The target is a sensory rhodopsin transducer from Thermotogales, or possibly one domain of it. Its site is a surface of β-strands and neighbouring loops, rich in charged side chains, and the binder is an antibody Fv.

Target sequence: MNGARKWFFPDGYIPNGKRGYLVSHESLCIMNTGDETAKIRITFLFEDSKPVVHEVEISPMKSLHLRLDKLGIPKCKPYSIMAESNVPVVMQLSRLDVGKNHYTLMTTIGYWEE

Starting design: VH: QVQLQESGPGLVKPSETLSLTCTVSGFSIRRYFLHWVRQAPGKGLEWLGVIFLSGSTDYNTPFTSRLTISVDTSKNQFSLKLSSVTAADTAVYYCARQKGSSIAHWGQGTLVTVSS VL: EIVLTQSPDFQSVTPKEKVTITCRASQSVSNHLHWYQQKPDQSPKLLIKHASTLLSGIPSRFSGSGSGTDFTLTINSLEAEDAATYYCQQSKSFRATFGQGTKLEIK

Co-folded model of the target and the binder:
């Protein structure tokens, strides 16, 4: 019974910079410690366009590190994430933002509701 | 005890809106993905749609322009509206609750006949 | 859309015999396939989840197997009460689909 069914990340952003072999990206990290498969509907909310929906599954006692930059989400465009799961899970968002004059790693646990 | 019960008119005229309510007990509708499924007489099961925790929905493609699924959390109920019905919409309508990945708990079903 | 095709559509069967029903998916659903039994004038009843996991209270003569696109429901020693229509259903997508059904009748 770890985690929650609803998760929110208000500040999503996929940077496009590179620094050597490092490529800017954003990952949604999801942990399922339950005994049932988690089916998760992930809604991306934008300032000026319609929401985009993705679906993922995570088996019992498994982790998923979802690269948002590989889902066709527009780079360099702010978004928010709302995620809904059929069973409780734990979620974290991480962002690597690298370029010529910066090297920034950010991570946050999500806001959640029961 | 998990229970789901469909209710609504058994007869609907062509071109009108079919409206059904599912009343549930033994669980909170806020915590589960909820489904509507129908079955025309002598035919197989046809999935209509699902409503998620936020109230957002996903509908079977042929129904996207005619179907509305909604919840009333204060009454622990969710509902189905299907507009512009024809005889092809005559079916037993089931509400159901998802558990894990499967549609595990079903109402008893209610027959809706579309006829003049 | 993920299409599920069952075989056979109908089978007349003798008690105590083994019955096999197949379900083929138009694309891989991994193990996200479930089996239901529906008796006349009743709601569907979930028998098997995730291809092979038998639900509590379901007789052990029922079993399921398969993954990907090809799945099988087996009734190892048919009893008269097993006369029903059986459906497969995929949950790989939130847009669920059902097979067309397999009706079993007693000879």
């Amino acid at each position: 019974m770890n985690g929650a069914r609803k998760w929110f990340f208000p500040d999503g952003y996929i940077p496009n910079g590179k620094r050597g072999y490092l490529v800017s990206h954003e990952s949604l990290c999801i942990m399922n410690t339950g005994d049932e498969t988690a089916k998760i509907r992930i809604t991306f909310l934008f300032e000026d366009s319609k929401p985009v929906v993705h679906e993922v599954e995570i088996s019992p006692m498994k982790s998923l590190h979802l690269r948002l930059d590989k889902l066709g989400i527009p780079k360099c465009k702010p978004y928010s994430i709302m995620a809904e799961s059929n069973v409780p899970v734990v979620m974290q968002l991480s962002r690597l933002d690298v370029g010529k004059n910066h090297y920034t790693l950010m991570t946050t646990i999500g806001y959640w509701e029961e | 005890q998990v229970q789901l019960q469909e209710s609504g008119p058994g007869l609907v005229k062509p071109s009108e809106t079919l409206s059904l309510t599912c009343t549930v007990s033994g669980f909170s509708i806020r915590r589960y993905f909820l489904h509507w499924v129908r079955q025309a007489p002598g035919k197989g099961l046809e999935w209509l749609g699902v409503i998620f925790l936020s109230g957002s929905t996903d509908y079977n493609t042929p129904f996207t322009s005619r179907l509305t699924i909604s919840v009333d959390t204060s009454k622990n109920q969710f509902s189905l509206k299907l507009s512009s019905v024809t005889a092809a919409d005559t079916a037993v309508y089931y509400c159901a609750r998802q558990k894990g990945s499967s549609i595990a708990h079903w109402g008893q079903g209610t027959l809706v006949t579309v006829s003049s | 859309e993920i299409v599920l095709t069952q075989s056979p559509d109908f089978q007349s069967v003798t008690p105590k015999e083994k019955v096999t029903i197949t379900c083929r998916a138009s694309q891989s659903v991994s193990n996200h396939l479930h089996w239901y039994q529906q008796k006349p004038d009743q709601s569907p009843k979930l028998l098997i989840k995730h291809a092979s996991t038998l639900l509590s209270g379901i007789p052990s003569r029922f079993s399921g197997s398969g993954s990907g696109t090809d799945f099988t429901l087996t009734i190892n020693s048919l009893e008269a009460e097993d006369a029903a229509t059986y459906y497969c259903q995929q949950s790989k997508s939130f847009r669920a689909t059902f097979g067309q059904g397999t009706k079993l009748e007693i000879k």

Numbering runs sequentially along each chain, without an antibody scheme. Every verdict on binding comes from a computed assessment of a modelled structure, and nothing is measured. Each candidate is made from and compared with the reference, the best design so far.

## Candidate 1

VH R31S, in CDR-H1, is predicted to be neutral. Arg31 forms a salt bridge with target Glu114 but also lies against the like-charged Arg5, whereas serine only grazes Arg5. Losing an attraction and a repulsion together may even out. The starting design remains the reference.

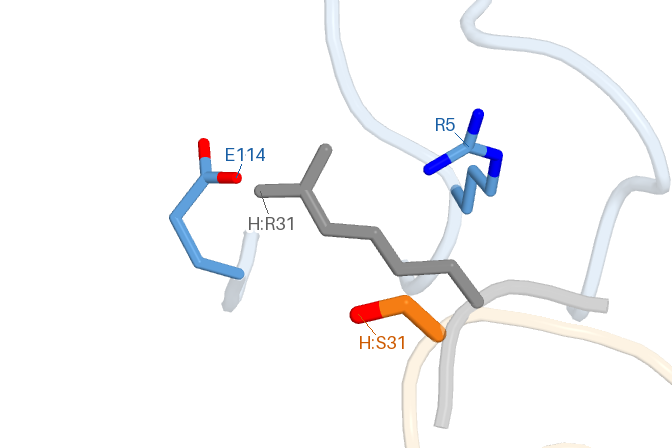
VH R31S beside target Arg5 and Glu114, with the old side chain gray, the new one orange and target residues blue. Dashes in these pictures mark polar contacts in a single prediction; some don't hold up in repeat predictions, and the text doesn't count them.

## Candidate 2

VH S56E with VL F94Y is predicted to be strongly deleterious. In the reference, Ser56 of CDR-H2 hydrogen-bonds to target Arg41, and Phe94 of CDR-L3 rests on target Lys39, Ile40, Arg41 and Glu55. The candidate cannot be placed reliably on the target, so the cause stays unknown. Both swaps are dropped.

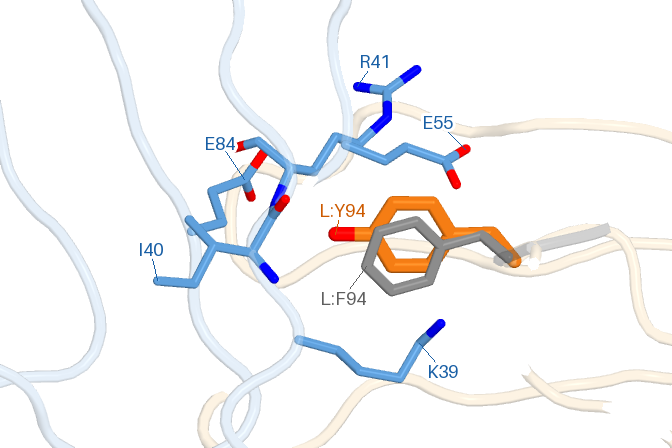
VL F94Y, laid onto the reference pose, near target Lys39, Ile40, Arg41 and Glu55.

## Candidate 3

Pairing VH F33V with VL H32K is predicted to be highly deleterious. Phe33 of CDR-H1 covers target Glu84, Ser85 and Asn86, while His32 of CDR-L1 hydrogen-bonds to target Glu57. Valine may be too small to replace the ring, but no dependable complex emerges to test that idea.

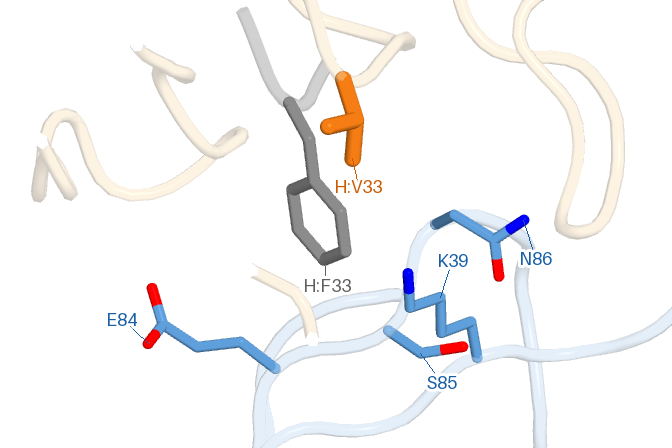
VH F33V with target Glu84, Ser85 and Asn86.

## Candidate 4

The CDR-L3 swaps VL S91F/S93T are predicted to be neutral and are not kept. Phe91 preserves serine's backbone hydrogen bond to target Lys39 and adds packing against it, without evident gain. Position 93 only brushes target Lys39 and Glu55 with either side chain.

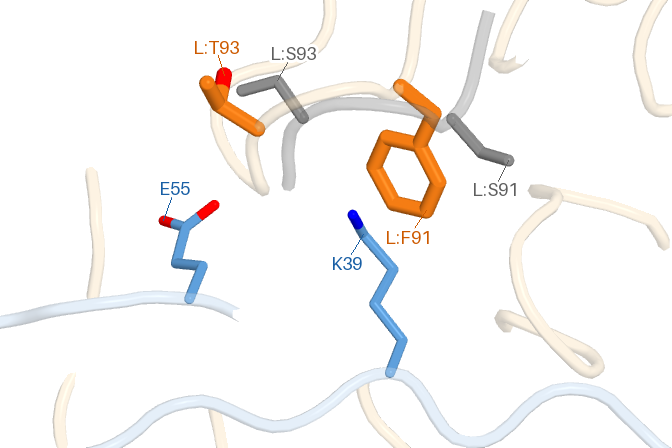
VL S91F/S93T next to target Lys39 and Glu55.

## Candidate 5

For VH R31N/F52D, the prediction is severely deleterious. The swaps remove the arginine that pairs with target Glu114 and the CDR-H2 ring that lies against target Arg41, and no trustworthy pose results. Since position 31 tolerates serine, suspicion falls on Asp52: a short acid cannot offer arginine an aromatic face.

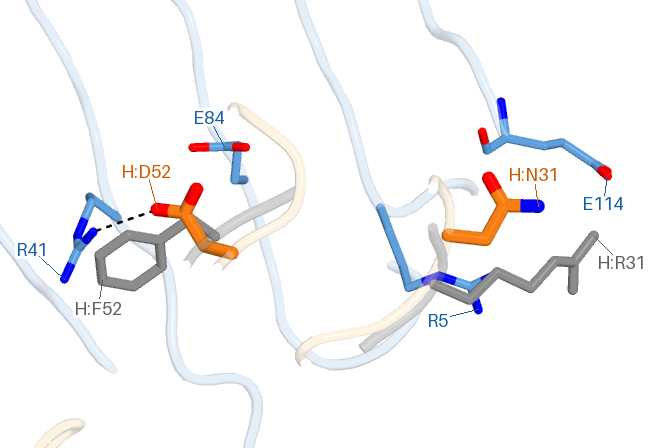
VH R31N/F52D among target Arg5, Arg41, Glu84 and Glu114.

## Candidate 6

VH R30T is predicted to be neutral, leaving the reference unchanged. This CDR-H1 arginine has no lasting target contact, and threonine scarcely reaches target Lys6, so neither side chain seems to contribute much.

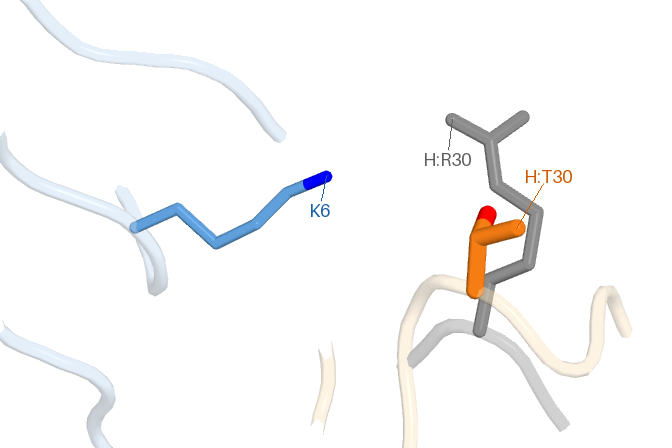
VH R30T near target Lys6.

## Candidate 7

Together, VH G100K and VL F94M are predicted to be beneficial. Gly100 in CDR-H3 offers only a backbone hydrogen bond to target Asn86. Lysine keeps it, lies along target Glu36 and Val87, and forms a salt bridge with Asp35. Its neighbour VH Ser101 gains hydrogen bonds to Glu36.

Met94 packs against the same four residues as phenylalanine but loses a backbone hydrogen bond to target Glu55. A few other contacts also go, including the bond from VL His32 to target Glu57. A long cation meeting an acidic loop plausibly explains the gain, though neither swap is tested alone. Both enter the reference.

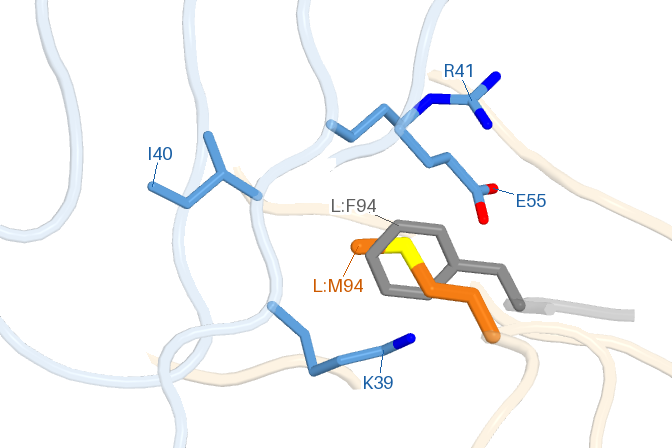
VL F94M against target Lys39, Ile40, Arg41 and Glu55.

## Candidate 8

On its own, VH S101H is predicted to be strongly deleterious. Ser101 in CDR-H3 hydrogen-bonds to target Glu36 and Asn86. With histidine there is no credible docking, perhaps because a ring cannot fit where the small hydroxyl sits. Serine stays.

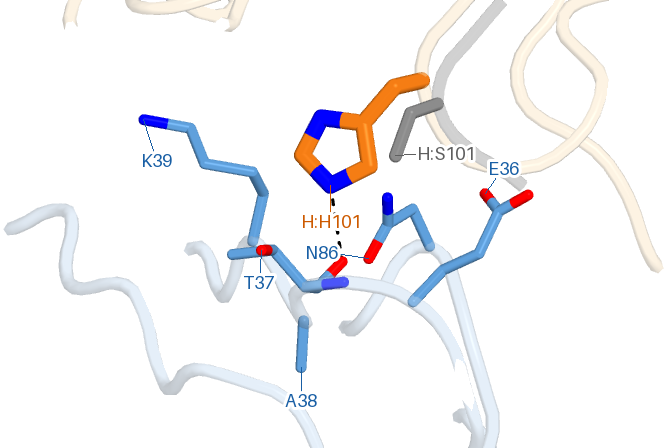
VH S101H with target Glu36, Thr37, Lys39 and Asn86.

## Candidate 9

A large deleterious effect is predicted for VH Y32Q/D58K. Tyr32 in CDR-H1 makes no consistent target contact, and Asp58 in CDR-H2 sits near the like-charged target Glu55. Reversing that charge looks attractive, yet the candidate finds no reliable pose. Lysine might be repelled by target Arg41, or Tyr32 might support its own loop.

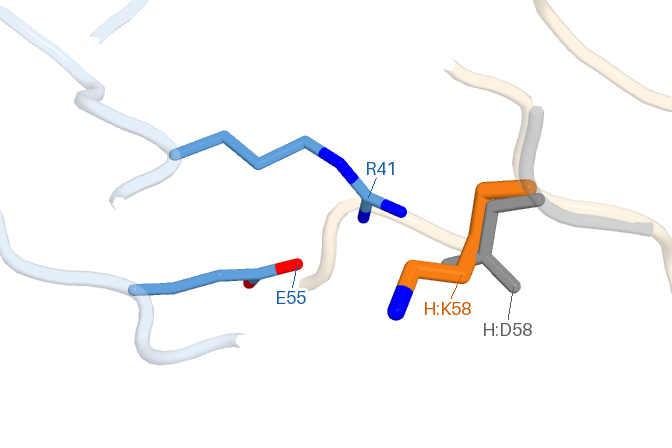
VH D58K, superimposed on the reference pose, beside target Arg41 and Glu55.

## Candidate 10

VH F33Y/F52D is predicted to be highly deleterious. The reference sets Phe33 against target Ser85 and Asn86, and Phe52 against target Arg41; the new contacts cannot be established. Both candidates carrying Asp52 fare badly, which suggests that the ring matters without isolating its role.

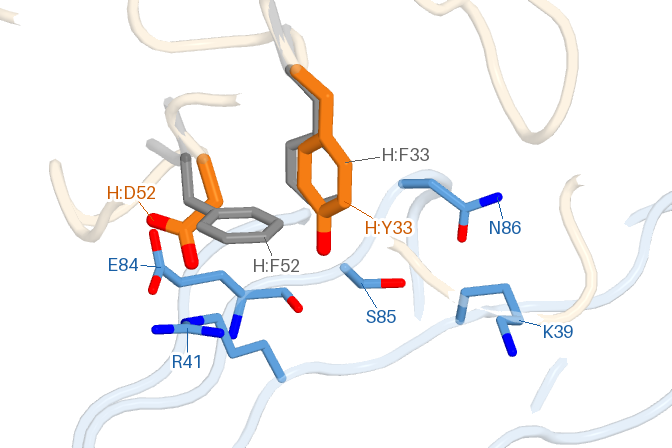
VH F33Y/F52D, laid onto the reference pose, with target Arg41, Ser85 and Asn86.

## Candidate 11

Combining VH R31Y with VL K92L is predicted to be severely deleterious. Arg31 touches target Glu114, while Lys92 in CDR-L3 makes a salt bridge with target Glu57 and a backbone hydrogen bond to Lys39. The candidate's placement is uncertain. Leucine cannot keep the salt bridge, which may explain the loss, although a bulky Tyr31 could contribute.

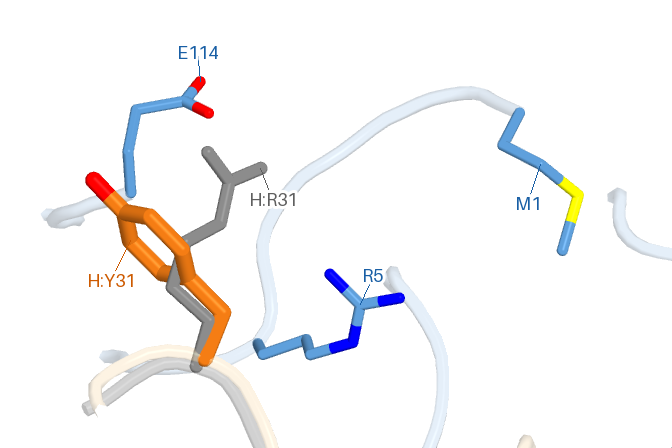
VH R31Y near target Met1, Arg5 and Glu114.

## Candidate 12

In CDR-H2, VH S54L is predicted to be beneficial. Serine touches target Met82 and hydrogen-bonds to Glu84 through both side chain and backbone. Leucine keeps the backbone bond and spreads across target Lys6, Phe8, Met82 and Glu84, while VH Arg30 gains a backbone bond to Lys6. Covering this partly hydrophobic patch apparently outweighs losing the hydroxyl. This candidate becomes the reference.

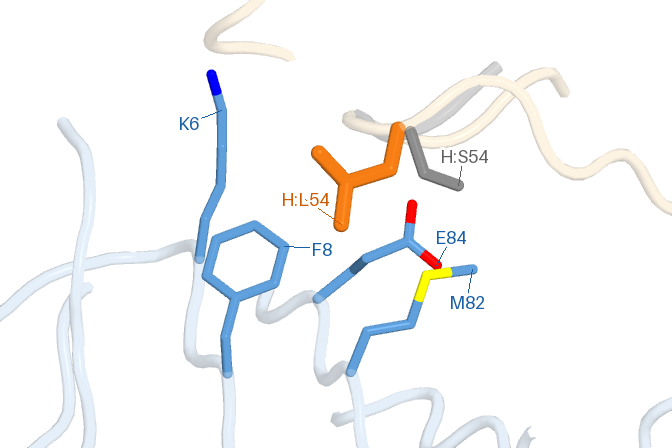
VH S54L with target Lys6, Phe8, Met82 and Glu84.

## Candidate 13

Tried on the new reference, VH R31S is again predicted to be neutral. Serine gives up contact with target Glu114, removes the like charge near target Arg5 and makes a backbone hydrogen bond to that residue. The trade seems even, and Arg31 stays.

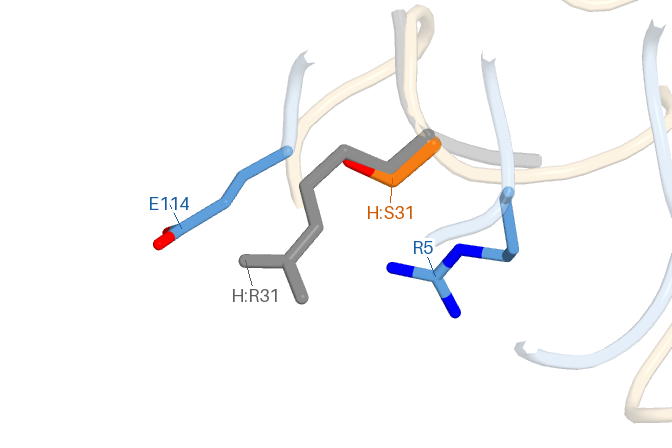
VH R31S alongside target Arg5 and Glu114.

## Candidate 14

VH F33Y alone is predicted to be deleterious. Tyrosine still touches target Asn86 and adds a hydrogen bond to its backbone, but packing against Ser85 disappears, as does the bond from VH Arg30 to target Lys6. Accommodating the hydroxyl may shift the loop, costing more than the new bond returns.

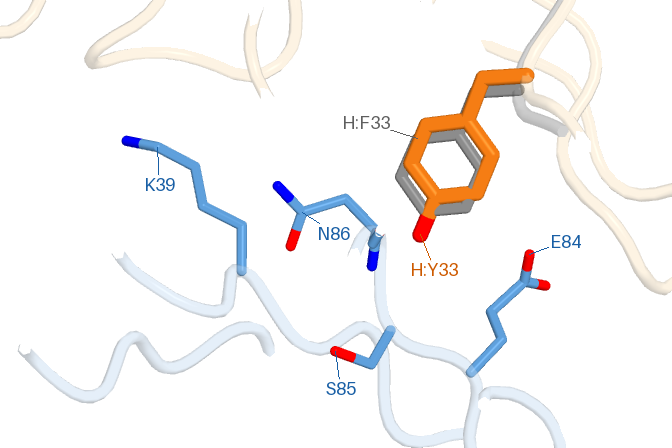
VH F33Y beside target Glu84, Ser85 and Asn86.

## Candidate 15

The prediction for VL H32W/S91V is strongly deleterious. Trp32 retains histidine's contact with target Thr37 and adds Lys39, while Val91 keeps the backbone hydrogen bond to Lys39. These contacts do not explain the drop.

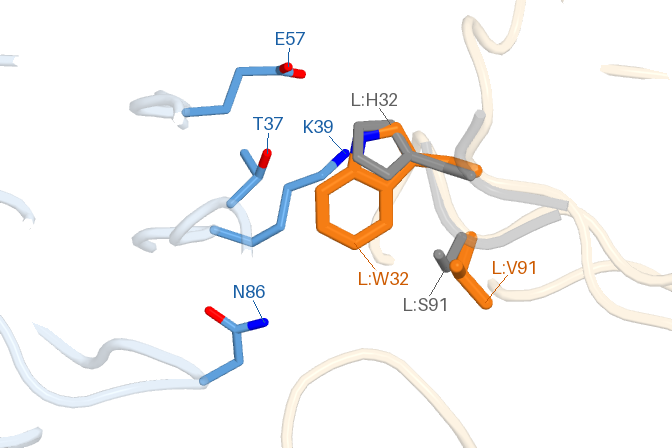
VL H32W/S91V among target Thr37, Lys39, Glu57 and Asn86.

## Candidate 16

VH D58H/K100N is predicted to be deleterious. His58 replaces an unfavourable charge pairing with hydrogen bonds to target Arg41 and Glu55. Asn100 preserves lysine's packing and backbone bond but loses the salt bridge to target Asp35. That loss is the likelier cause, although a need for Asp58 would also fit. The reference stands.

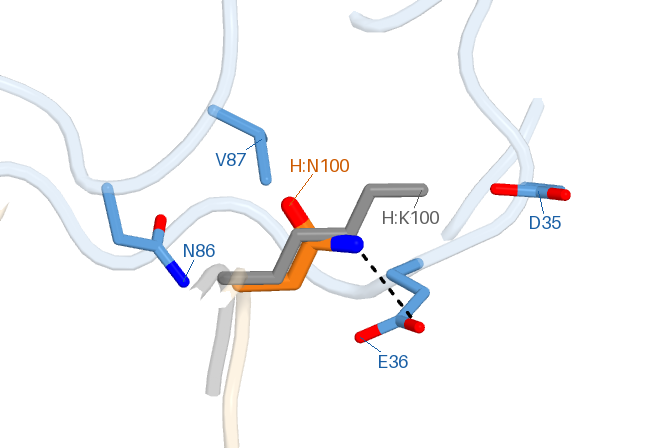
VH K100N with target Asp35, Glu36, Asn86 and Val87.

## Candidate 17

VH S56T with VL S91W is predicted to be beneficial. Threonine keeps serine's hydrogen bonds to target Arg41 and Glu84. Trp91 exchanges a backbone bond to target Lys39 for packing against Lys39 and Asn86. The broad indole may fill space that serine leaves open, but the two swaps cannot be credited separately. Both are kept.

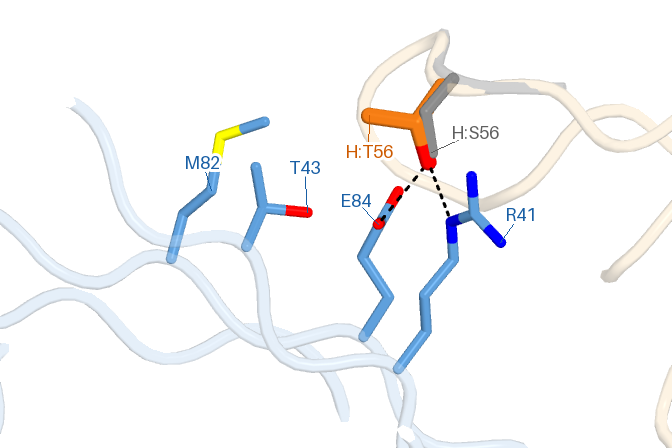
VH S56T near target Arg41, Thr43, Met82 and Glu84.

## The resulting design

Candidate 17 is the best overall. It carries VH S54L/S56T/G100K and VL S91W/F94M, and is predicted to be far better than the start, with a confidently modelled interface.

Final sequence: VH: QVQLQESGPGLVKPSETLSLTCTVSGFSIRRYFLHWVRQAPGKGLEWLGVIFLLGTTDYNTPFTSRLTISVDTSKNQFSLKLSSVTAADTAVYYCARQKKSSIAHWGQGTLVTVSS VL: EIVLTQSPDFQSVTPKEKVTITCRASQSVSNHLHWYQQKPDQSPKLLIKHASTLLSGIPSRFSGSGSGTDFTLTINSLEAEDAATYYCQQWKSMRATFGQGTKLEIK

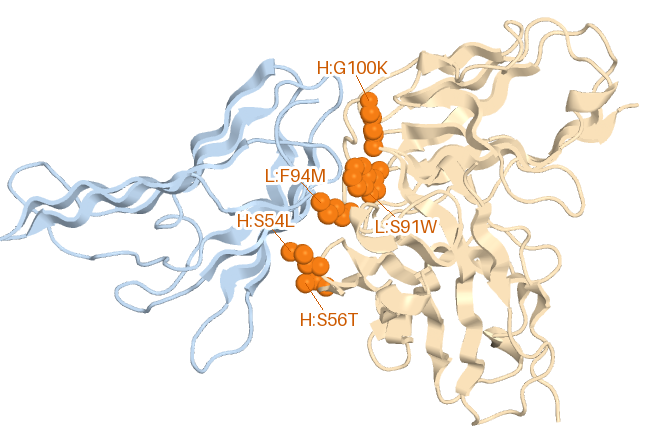
The whole final complex, with the target pale blue, the binder pale orange and side chains that differ from the start as orange spheres.

## What this target wants

On the target's strands, the predictions favor leucine at VH 54 over Phe8 and Met82, a small hydroxyl at VH 56 for Arg41 and Glu84, and phenylalanine at VH 52 against Arg41. At the target's loops, they favor lysine at VH 100 reaching Asp35, serine at VH 101 bonding to Glu36, and phenylalanine at VH 33 beside Asn86. Around target Lys39, they favor tryptophan at VL 91 and methionine at VL 94 for packing, with VL Lys92 pairing with target Glu57.

VH 30 and 31 tolerate threonine and serine respectively, without predicted gain. Single swaps argue against histidine at VH 101 and tyrosine at VH 33. Paired swaps argue, less directly, against acids at VH 52 or 56, replacing VH Asp58 or VL His32, and removing the positive charge at VH 100 or VL 92.